# Side-chain swaps in an antibody against a Tsi6 domain protein

The target was a Tsi6 domain-containing protein from Bacteroidota, possibly just one domain of it. The binding site was a mostly helical surface mixing aromatic and charged side chains, with a short loop alongside.

Target sequence: MTNTENLRNACEAASQVFAKINKGRYIDLQSKLEYCIGSYDHDKNPVGLYEFGEVAVMELKAFKEQNPRKVNKKIIEDLEKSLKS

Starting antibody Fv: VH: QVQLVQSGAEVKKPGASVKVSCRASGYIVSRAAISWVRQAPGQGLEWMGWIIHGAGKRDYSQKLQGRVTMTTDTSTNTVYMELRTLQSDDTAVYYCARMSKWDVVIETPAQANVWGQGTTVTVSS VL: DVVMTQSPLSLPVTLGQPASISCRSSQSLLDPFGEISLNWFQQGPGQSPRRLIYKASNRASGVPDRFSGSGSGTDFTLKISRVEAEDVGVYYCMQKAHSPYTFGGGTKVEIK

The predicted pose of the binder on its target:
Amino acid sequence: MTNTENLRNACEAASQVFAKINKGRYIDLQSKLEYCIGSYDHDKNPVGLYEFGEVAVMELKAFKEQNPRKVNKKIIEDLEKSLKS
Amino acid sequence: QVQLVQSGAEVKKPGASVKVSCRASGYIVSRAAISWVRQAPGQGLEWMGWIIHGAGKRDYSQKLQGRVTMTTDTSTNTVYMELRTLQSDDTAVYYCARMSKWDVVIETPAQANVWGQGTTVTVSS
Amino acid sequence: DVVMTQSPLSLPVTLGQPASISCRSSQSLLDPFGEISLNWFQQGPGQSPRRLIYKASNRASGVPDRFSGSGSGTDFTLKISRVEAEDVGVYYCMQKAHSPYTFGGGTKVEIK
């Protein structure tokens, strides 16, 4: 129960990183994360958060590799932890 | 490599219950939706429902509502499907499958589409 | 429930020739992102199904490029450009835009 709230908050943090990038496929991913956050806030169904959270980890890692100062490693670590709990 | 391994075949009488297990192994360490799909002899595929761990969230086919229960055991990475009040037309192969709700271009371990080997349940009078 | 109608039910094909399978849905399959929630599965004899196509036209990982999907609205097609012996089996379309998820009735492909 609190574990899915942690996931929701970690997805929101990832969404804010993608909103700052604001280009290309990151716009689409950010929009999908925001939809799934809203859906979770409504009915507490975390399925979208798990599914797009996994995509977000992969995309954040790839982006950080080319832009190391634009992604705080804690955001990735918190999201990974939340996906595994 | 993600694998779903199911429990063995079962023979049941009408009115009994059956509980089929589906154990996940490989790269799946997150809580993802597992669907159950059945196939009666010589028939097509019928979706029964799905379950995710974490929020107690389940969604069952309306046709089976009240007779089906899906549960999980996170310590063993196993999901269960229990079907109660069995009838002869419940004779089928029962599959568990990783069926993500949302498809993406790049598949992640949580979104890999993987099927168990199937569990034959025979209900005979 | 969304009804998925496949045709033909049986499709005997000569090796090396094309095959085409139709699937029609009773409702739109657009999801909230405007993407088509239509999958194609293949089930070989005695085997579990495997996914071939997602979002109507995207090949799943490891699926040969002789498989292609197309369609929009409510009408969808799976094509095999050159049928090989390993393509024998039953093919199903499936929608997951609406609960409950529903499959087409299947199309049995066999070599004649």

All structures and binding effects here were predicted computationally, and none is an experimental finding. Antibody residues are marked HC (heavy chain) or LC (light chain) and numbered sequentially along each chain; unmarked residues belong to the target. The starting design served as the current lead until a candidate beat it.

## 1. HC Arg31Tyr and Ala55Ser

With HC Arg31Tyr and Ala55Ser, predicted affinity fell sharply. HC Arg31 had packed on Tyr50, while HC Ala55 had no steady contact. The candidate had no reliable pose, so neither swap could be singled out.

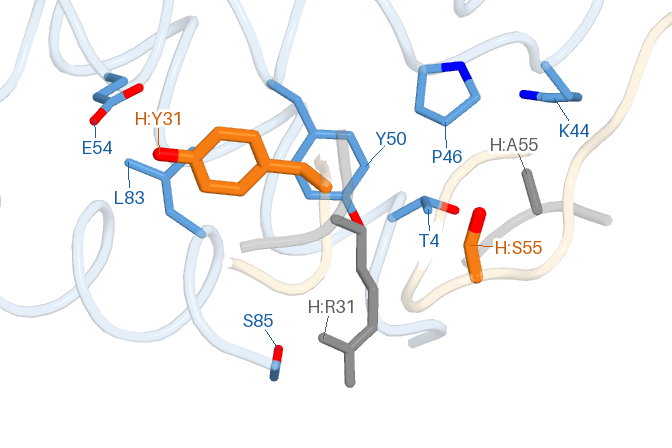
HC Arg31Tyr and Ala55Ser near Pro46, Tyr50 and Glu54, with old side chains gray, new ones orange and target residues blue. Dashes in these pictures mark polar contacts in a single prediction; only those that persist from model to model count as bonds in the text.

## 2. HC Lys57Gln

HC Lys57Gln alone brought a steep fall in predicted affinity. The lysine had rested against Asn45 in the target loop, and with glutamine the binding position became uncertain. Losing length or positive charge near Asp43 may have mattered, though the packing contact hardly explained so large an effect.

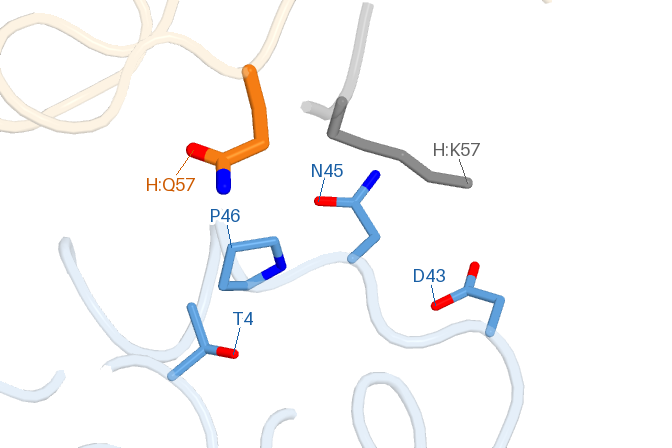
HC Lys57Gln with Asp43, Asn45 and Pro46.

## 3. HC Ser30Thr and Ser100Thr

HC Ser30Thr and Ser100Thr together raised predicted affinity, giving a new lead. HC Thr30 lost serine's hydrogen bond to Glu54, but HC Thr100 packed on Glu51, which serine had only grazed. The added methyl group there plausibly helped, although the swaps were not separated.

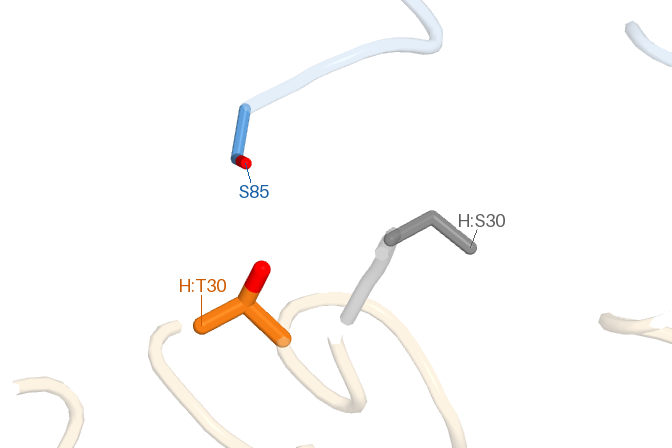
HC Ser30Thr with Ser85.

## 4. HC Arg31Tyr, Ile52Leu, Ile106Leu and LC Phe33Ile

This candidate combined HC Arg31Tyr, Ile52Leu and Ile106Leu with LC Phe33Ile, and predicted affinity fell far. In the current lead, HC Arg31 hydrogen-bonded to Tyr50, HC Ile52 covered Pro46 and Val47, HC Ile106 met Met58, and LC Phe33 lay against Lys32, Tyr35 and Phe52. No convincing pose remained to show which change mattered.

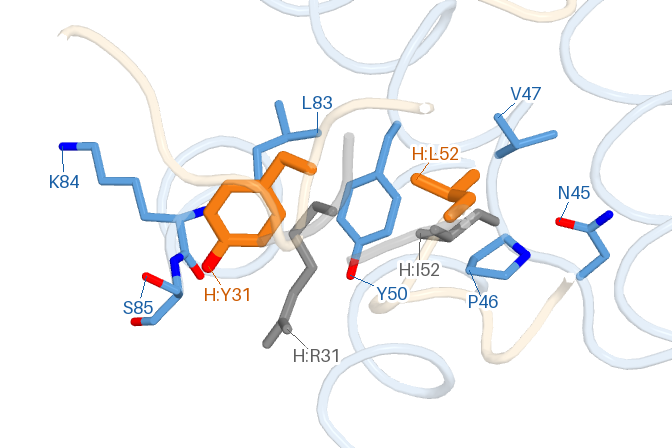
HC Arg31Tyr and Ile52Leu with Pro46, Val47, Tyr50 and Ser85.

## 5. HC Lys57Gln and Trp102Ile

Pairing HC Lys57Gln with Trp102Ile made predicted affinity fall heavily. HC Lys57 had hydrogen-bonded to the Asp43 backbone, and HC Trp102 had packed on Tyr35 and Phe52. The pose was unresolved, and since the glutamine had already been costly alone, little could be learned about isoleucine.

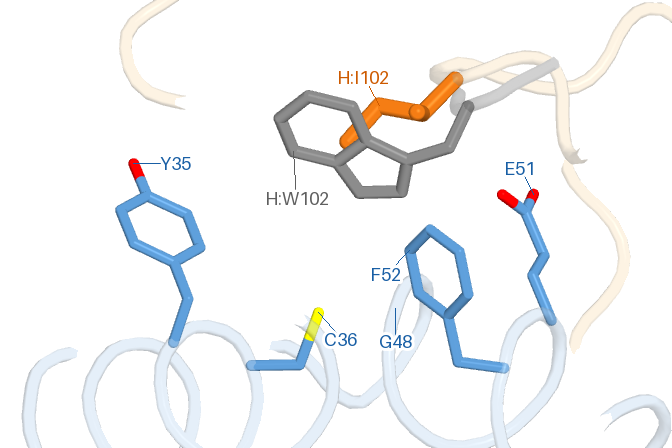
HC Trp102Ile with Tyr35, Glu51 and Phe52.

## 6. HC Lys57Arg, Arg98Val and Thr100Asn

After HC Lys57Arg, Arg98Val and Thr100Asn, predicted affinity was far lower. HC Arg98 had formed a salt bridge with Glu51, which valine cannot do, and HC Thr100 had packed on that same glutamate. Disturbing both was a possible cause, but the candidate lacked a dependable pose, and arginine's bulkier tip at HC 57 could also have contributed.

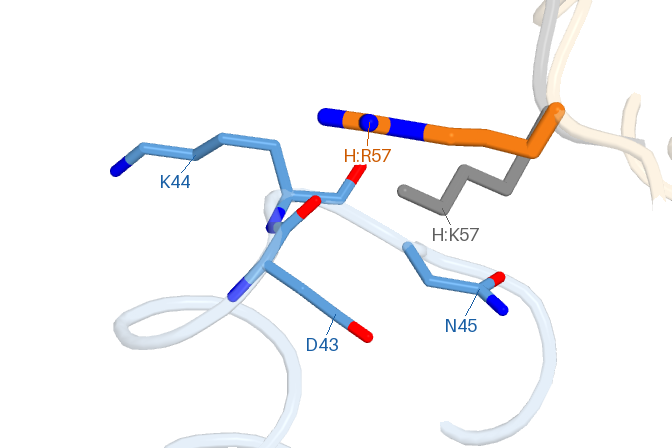
HC Lys57Arg with Asp43, Lys44 and Asn45.

## 7. HC Ile52Trp, Arg98Ser and LC Pro32Ala

HC Ile52Trp and Arg98Ser plus LC Pro32Ala produced a large fall in predicted affinity. They removed the charge paired with Glu51, put a bulky ring where isoleucine had met Pro46 and Val47, and trimmed a contact partner of Tyr35. Without a settled pose, crowding and lost contacts were both possible explanations.

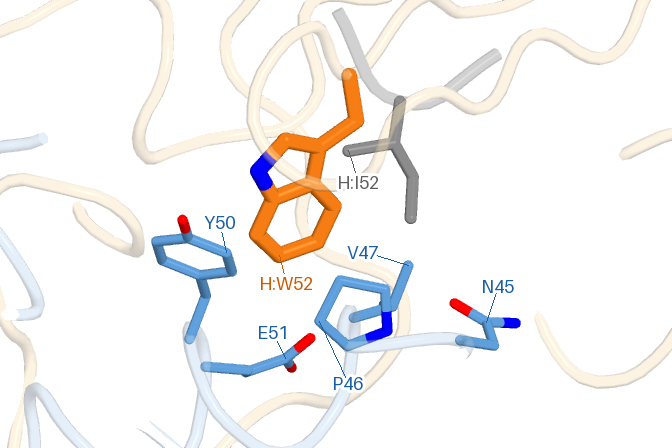
HC Ile52Trp with Pro46, Val47 and Tyr50.

## 8. HC Trp102Asn and Gln111Ser

For HC Trp102Asn with Gln111Ser, predicted affinity fell a long way. Tryptophan had covered Tyr35 and Phe52, and glutamine had hydrogen-bonded to the Glu51 backbone. Small, polar asparagine seemed a poor match for that aromatic patch, though this candidate could not be placed reliably enough to tell.

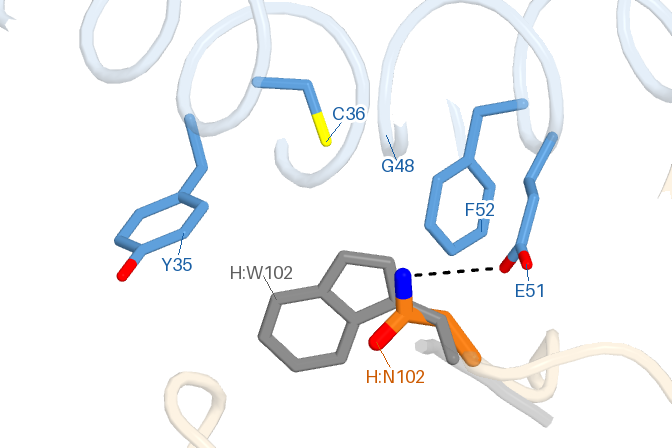
HC Trp102Asn with Tyr35, Gly48 and Phe52.

## 9. HC Thr100Arg, Val104Leu, Thr108Ser and Gln111Phe

The swaps were HC Thr100Arg, Val104Leu, Thr108Ser and Gln111Phe, and predicted affinity fell. HC Arg100 hydrogen-bonded to the Glu51 backbone, while HC Phe111 traded such a bond for packing on Glu54, Val55 and Met58. However, HC Leu104 lost Phe52 and HC Ser108 lost Met58. The antibody also shifted, giving up contacts with Asn45, Pro46 and Tyr50, which perhaps outweighed the gains.

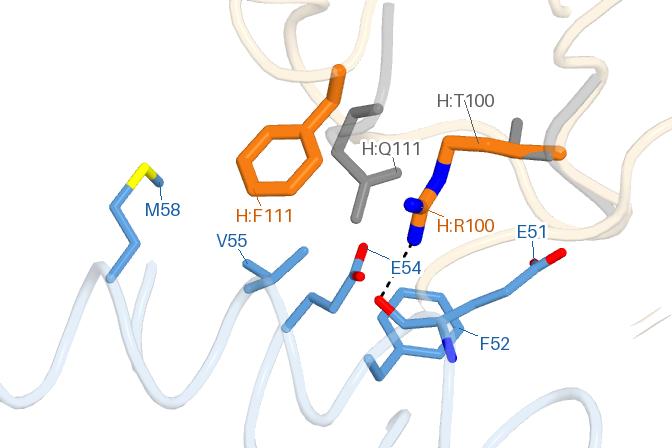
HC Gln111Phe and Thr100Arg with Glu51, Glu54, Val55 and Met58.

## 10. HC Arg31Gly, Ala55Gly, Thr108Leu and LC Phe33Leu

HC Arg31Gly, Ala55Gly and Thr108Leu came with LC Phe33Leu, and the fall in predicted affinity was severe. The old residues had touched Tyr50, Pro46 (lightly), Met58 and the Tyr35/Phe52 patch, respectively. The glycines may have loosened their loops, but no trustworthy pose emerged to support that.

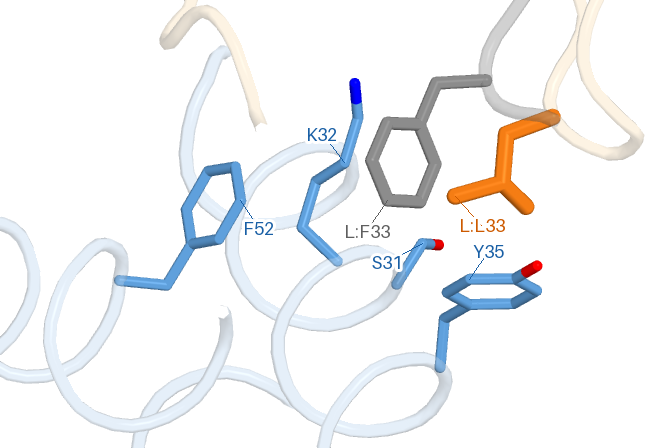
LC Phe33Leu with Lys32, Tyr35 and Phe52.

## 11. HC Trp102Tyr

With only HC Trp102Tyr, predicted affinity rose, and this became the current lead. Tyrosine kept the Phe52 packing and the bond from its own backbone to Glu51, but met Gly48 instead of Tyr35. Glycine leaves a helix surface open, so the smaller ring may have fitted more closely. The gain came despite HC Arg31 losing its hydrogen bond to Tyr50.

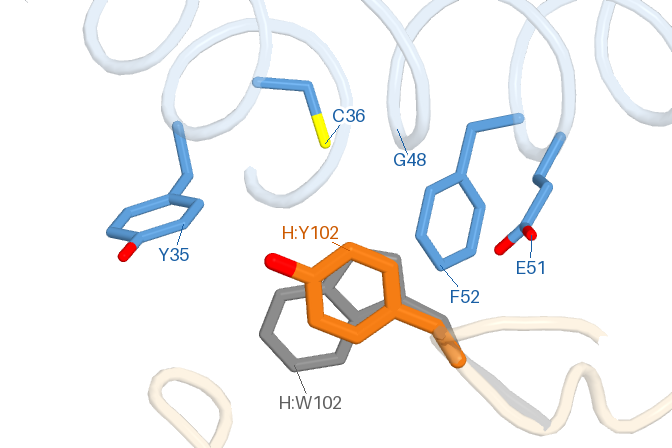
HC Trp102Tyr with Tyr35, Gly48, Glu51 and Phe52.

## 12. HC Ile28Glu, Val104Leu, Ile106Gly and Ala110Ser

Under HC Ile28Glu, Val104Leu, Ile106Gly and Ala110Ser, predicted affinity fell markedly. HC Leu104 reached further, adding Asp28, Leu29 and Lys32, and HC Ser110 met Met58; HC Glu28 and Gly106 had no steady partners. The pose moved, losing packing on Asn45, Gly48 and Glu51. Both candidates carrying HC Leu104 had shifted, suggesting without proving that it displaced the antibody.

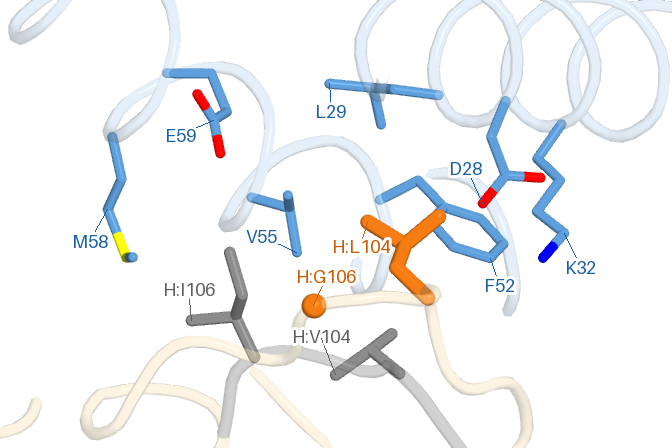
HC Val104Leu and Ile106Gly with Lys32, Phe52, Val55 and Met58.

## 13. HC Thr30Tyr, Ala33Val, Thr100Arg and Gln111Leu

Combining HC Thr30Tyr, Ala33Val, Thr100Arg and Gln111Leu made predicted affinity rise, and all were carried forward. Where threonine had no steady contact, HC Tyr30 packed on Glu54, Leu83 and Lys84 and hydrogen-bonded to Glu80. HC Val33 newly touched Glu51, HC Arg100 took over the Glu51 backbone bond from HC Gln111, and HC Leu111 covered Glu54 and Met58. These gains apparently outweighed packing lost at HC Val104 and Thr108.

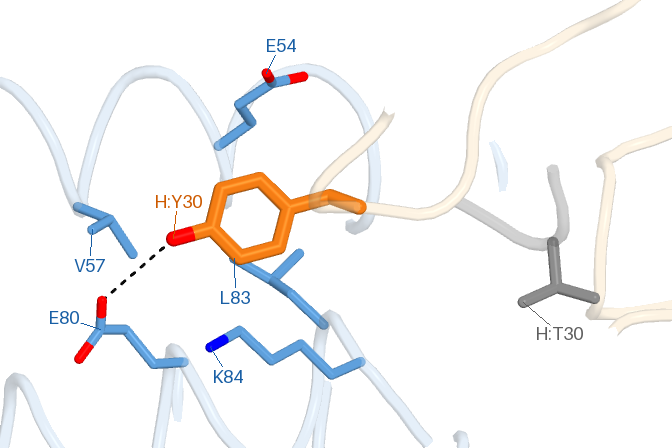
HC Thr30Tyr with Glu54, Glu80, Leu83 and Lys84.

## 14. HC Ile52Met, Ala55Ile and LC Pro32Val, Phe33Ile

HC Ile52Met and Ala55Ile joined LC Pro32Val and Phe33Ile, and predicted affinity fell steeply. Every swapped position kept its partners: Val47 and Tyr50 for the HC pair, and Lys32, Tyr35 and Phe52 for the LC pair. Elsewhere, HC Tyr30 lost Glu54 and HC Val33 lost Glu51, while HC Val104 and Ile106 gained packing. These mixed changes did not account for the size of the fall.

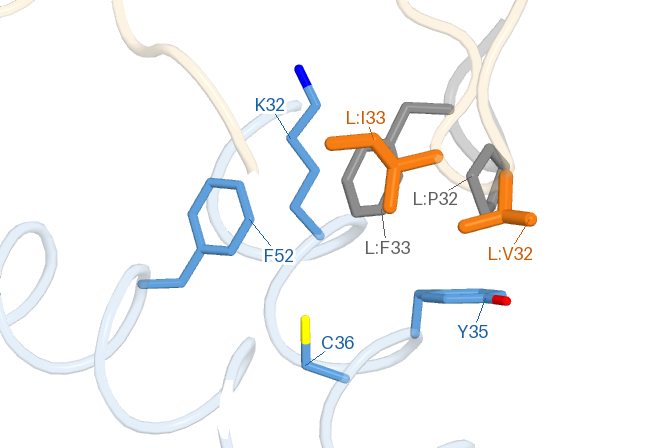
LC Phe33Ile and Pro32Val with Lys32, Tyr35 and Phe52.

## 15. HC Arg31Pro, Ile106Tyr and LC Leu29Val

HC Arg31Pro, HC Ile106Tyr and LC Leu29Val gave a rise in predicted affinity and a new lead. HC Pro31 kept the Tyr50 packing while dropping arginine's hydrogen bonds to the Lys84 and Ser85 backbone. HC Tyr106 packed on Val55 and Glu59 and hydrogen-bonded to the latter, where isoleucine had no steady contact. HC Val104 regained Phe52, and LC 29 stayed out of contact. The tyrosine was a plausible contributor but was never tested alone.

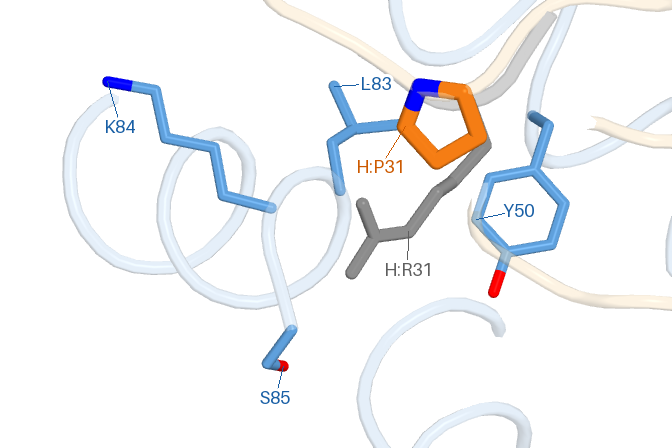
HC Arg31Pro with Tyr50, Lys84 and Ser85.

## 16. HC Tyr30Leu

On its own, HC Tyr30Leu caused predicted affinity to fall. Leucine kept neither the packing on Glu54, Leu83 and Lys84 nor the Glu80 hydrogen bond, and a new salt bridge from HC Arg100 to Glu54 did not compensate. This suggested that tyrosine's reach and hydroxyl offered something hydrophobicity alone could not.

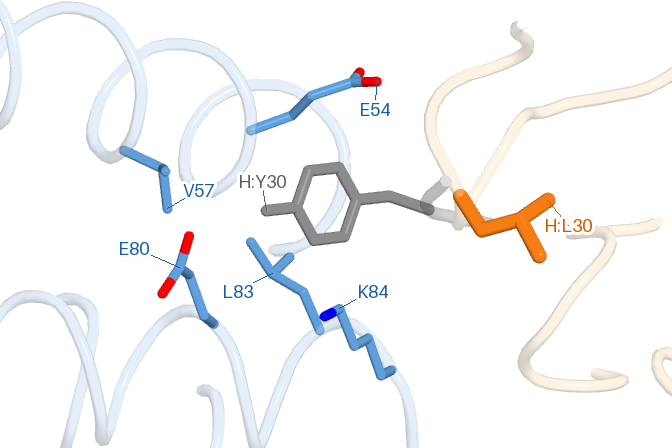
HC Tyr30Leu with Glu54, Glu80, Leu83 and Lys84.

## What the predictions favored

Candidate 15 was best overall, with a confidently modelled interface and predicted affinity far above the start. It carried HC Ser30Tyr, Arg31Pro, Ala33Val, Ser100Arg, Trp102Tyr, Ile106Tyr and Gln111Leu, plus LC Leu29Val.

Final antibody Fv: VH: QVQLVQSGAEVKKPGASVKVSCRASGYIVYPAVISWVRQAPGQGLEWMGWIIHGAGKRDYSQKLQGRVTMTTDTSTNTVYMELRTLQSDDTAVYYCARMRKYDVVYETPALANVWGQGTTVTVSS VL: DVVMTQSPLSLPVTLGQPASISCRSSQSVLDPFGEISLNWFQQGPGQSPRRLIYKASNRASGVPDRFSGSGSGTDFTLKISRVEAEDVGVYYCMQKAHSPYTFGGGTKVEIK

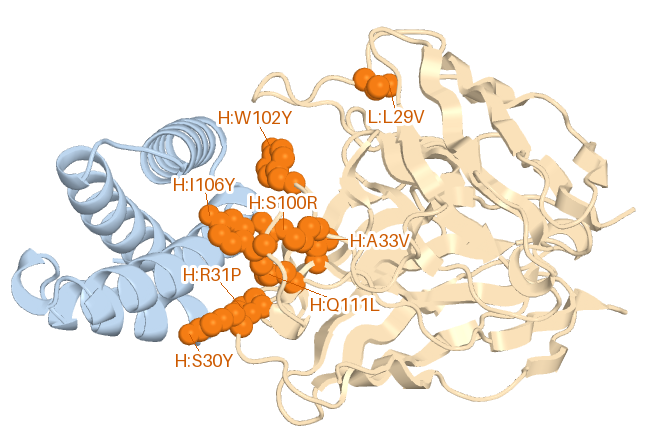
The final complex, with the target pale blue, the antibody pale orange and side chains differing from the start as orange spheres.

Single swaps gave the clearest preferences: tyrosine at HC 102 against Gly48 and Phe52, tyrosine at HC 30 reaching Glu80 and Leu83, and lysine at HC 57 beside Asn45. Glu51 was the hub, hydrogen-bonded by HC Arg100 and by the backbone of HC Lys101 and Tyr102.

Less directly, the predictions favored nonpolar cover for Val47 and Tyr50 (HC Pro31, Ile52, Ala55), Tyr35 and Phe52 (LC Pro32, Phe33), and Met58 (HC Leu111), plus a hydroxyl-bearing ring toward Glu59 (HC Tyr106).

They argued against glutamine at HC 57 and leucine at HC 30. Removing HC Arg98, replacing LC Phe33 or enlarging HC Val104 also always accompanied a fall in predicted affinity, though only in combinations, so those remained softer warnings.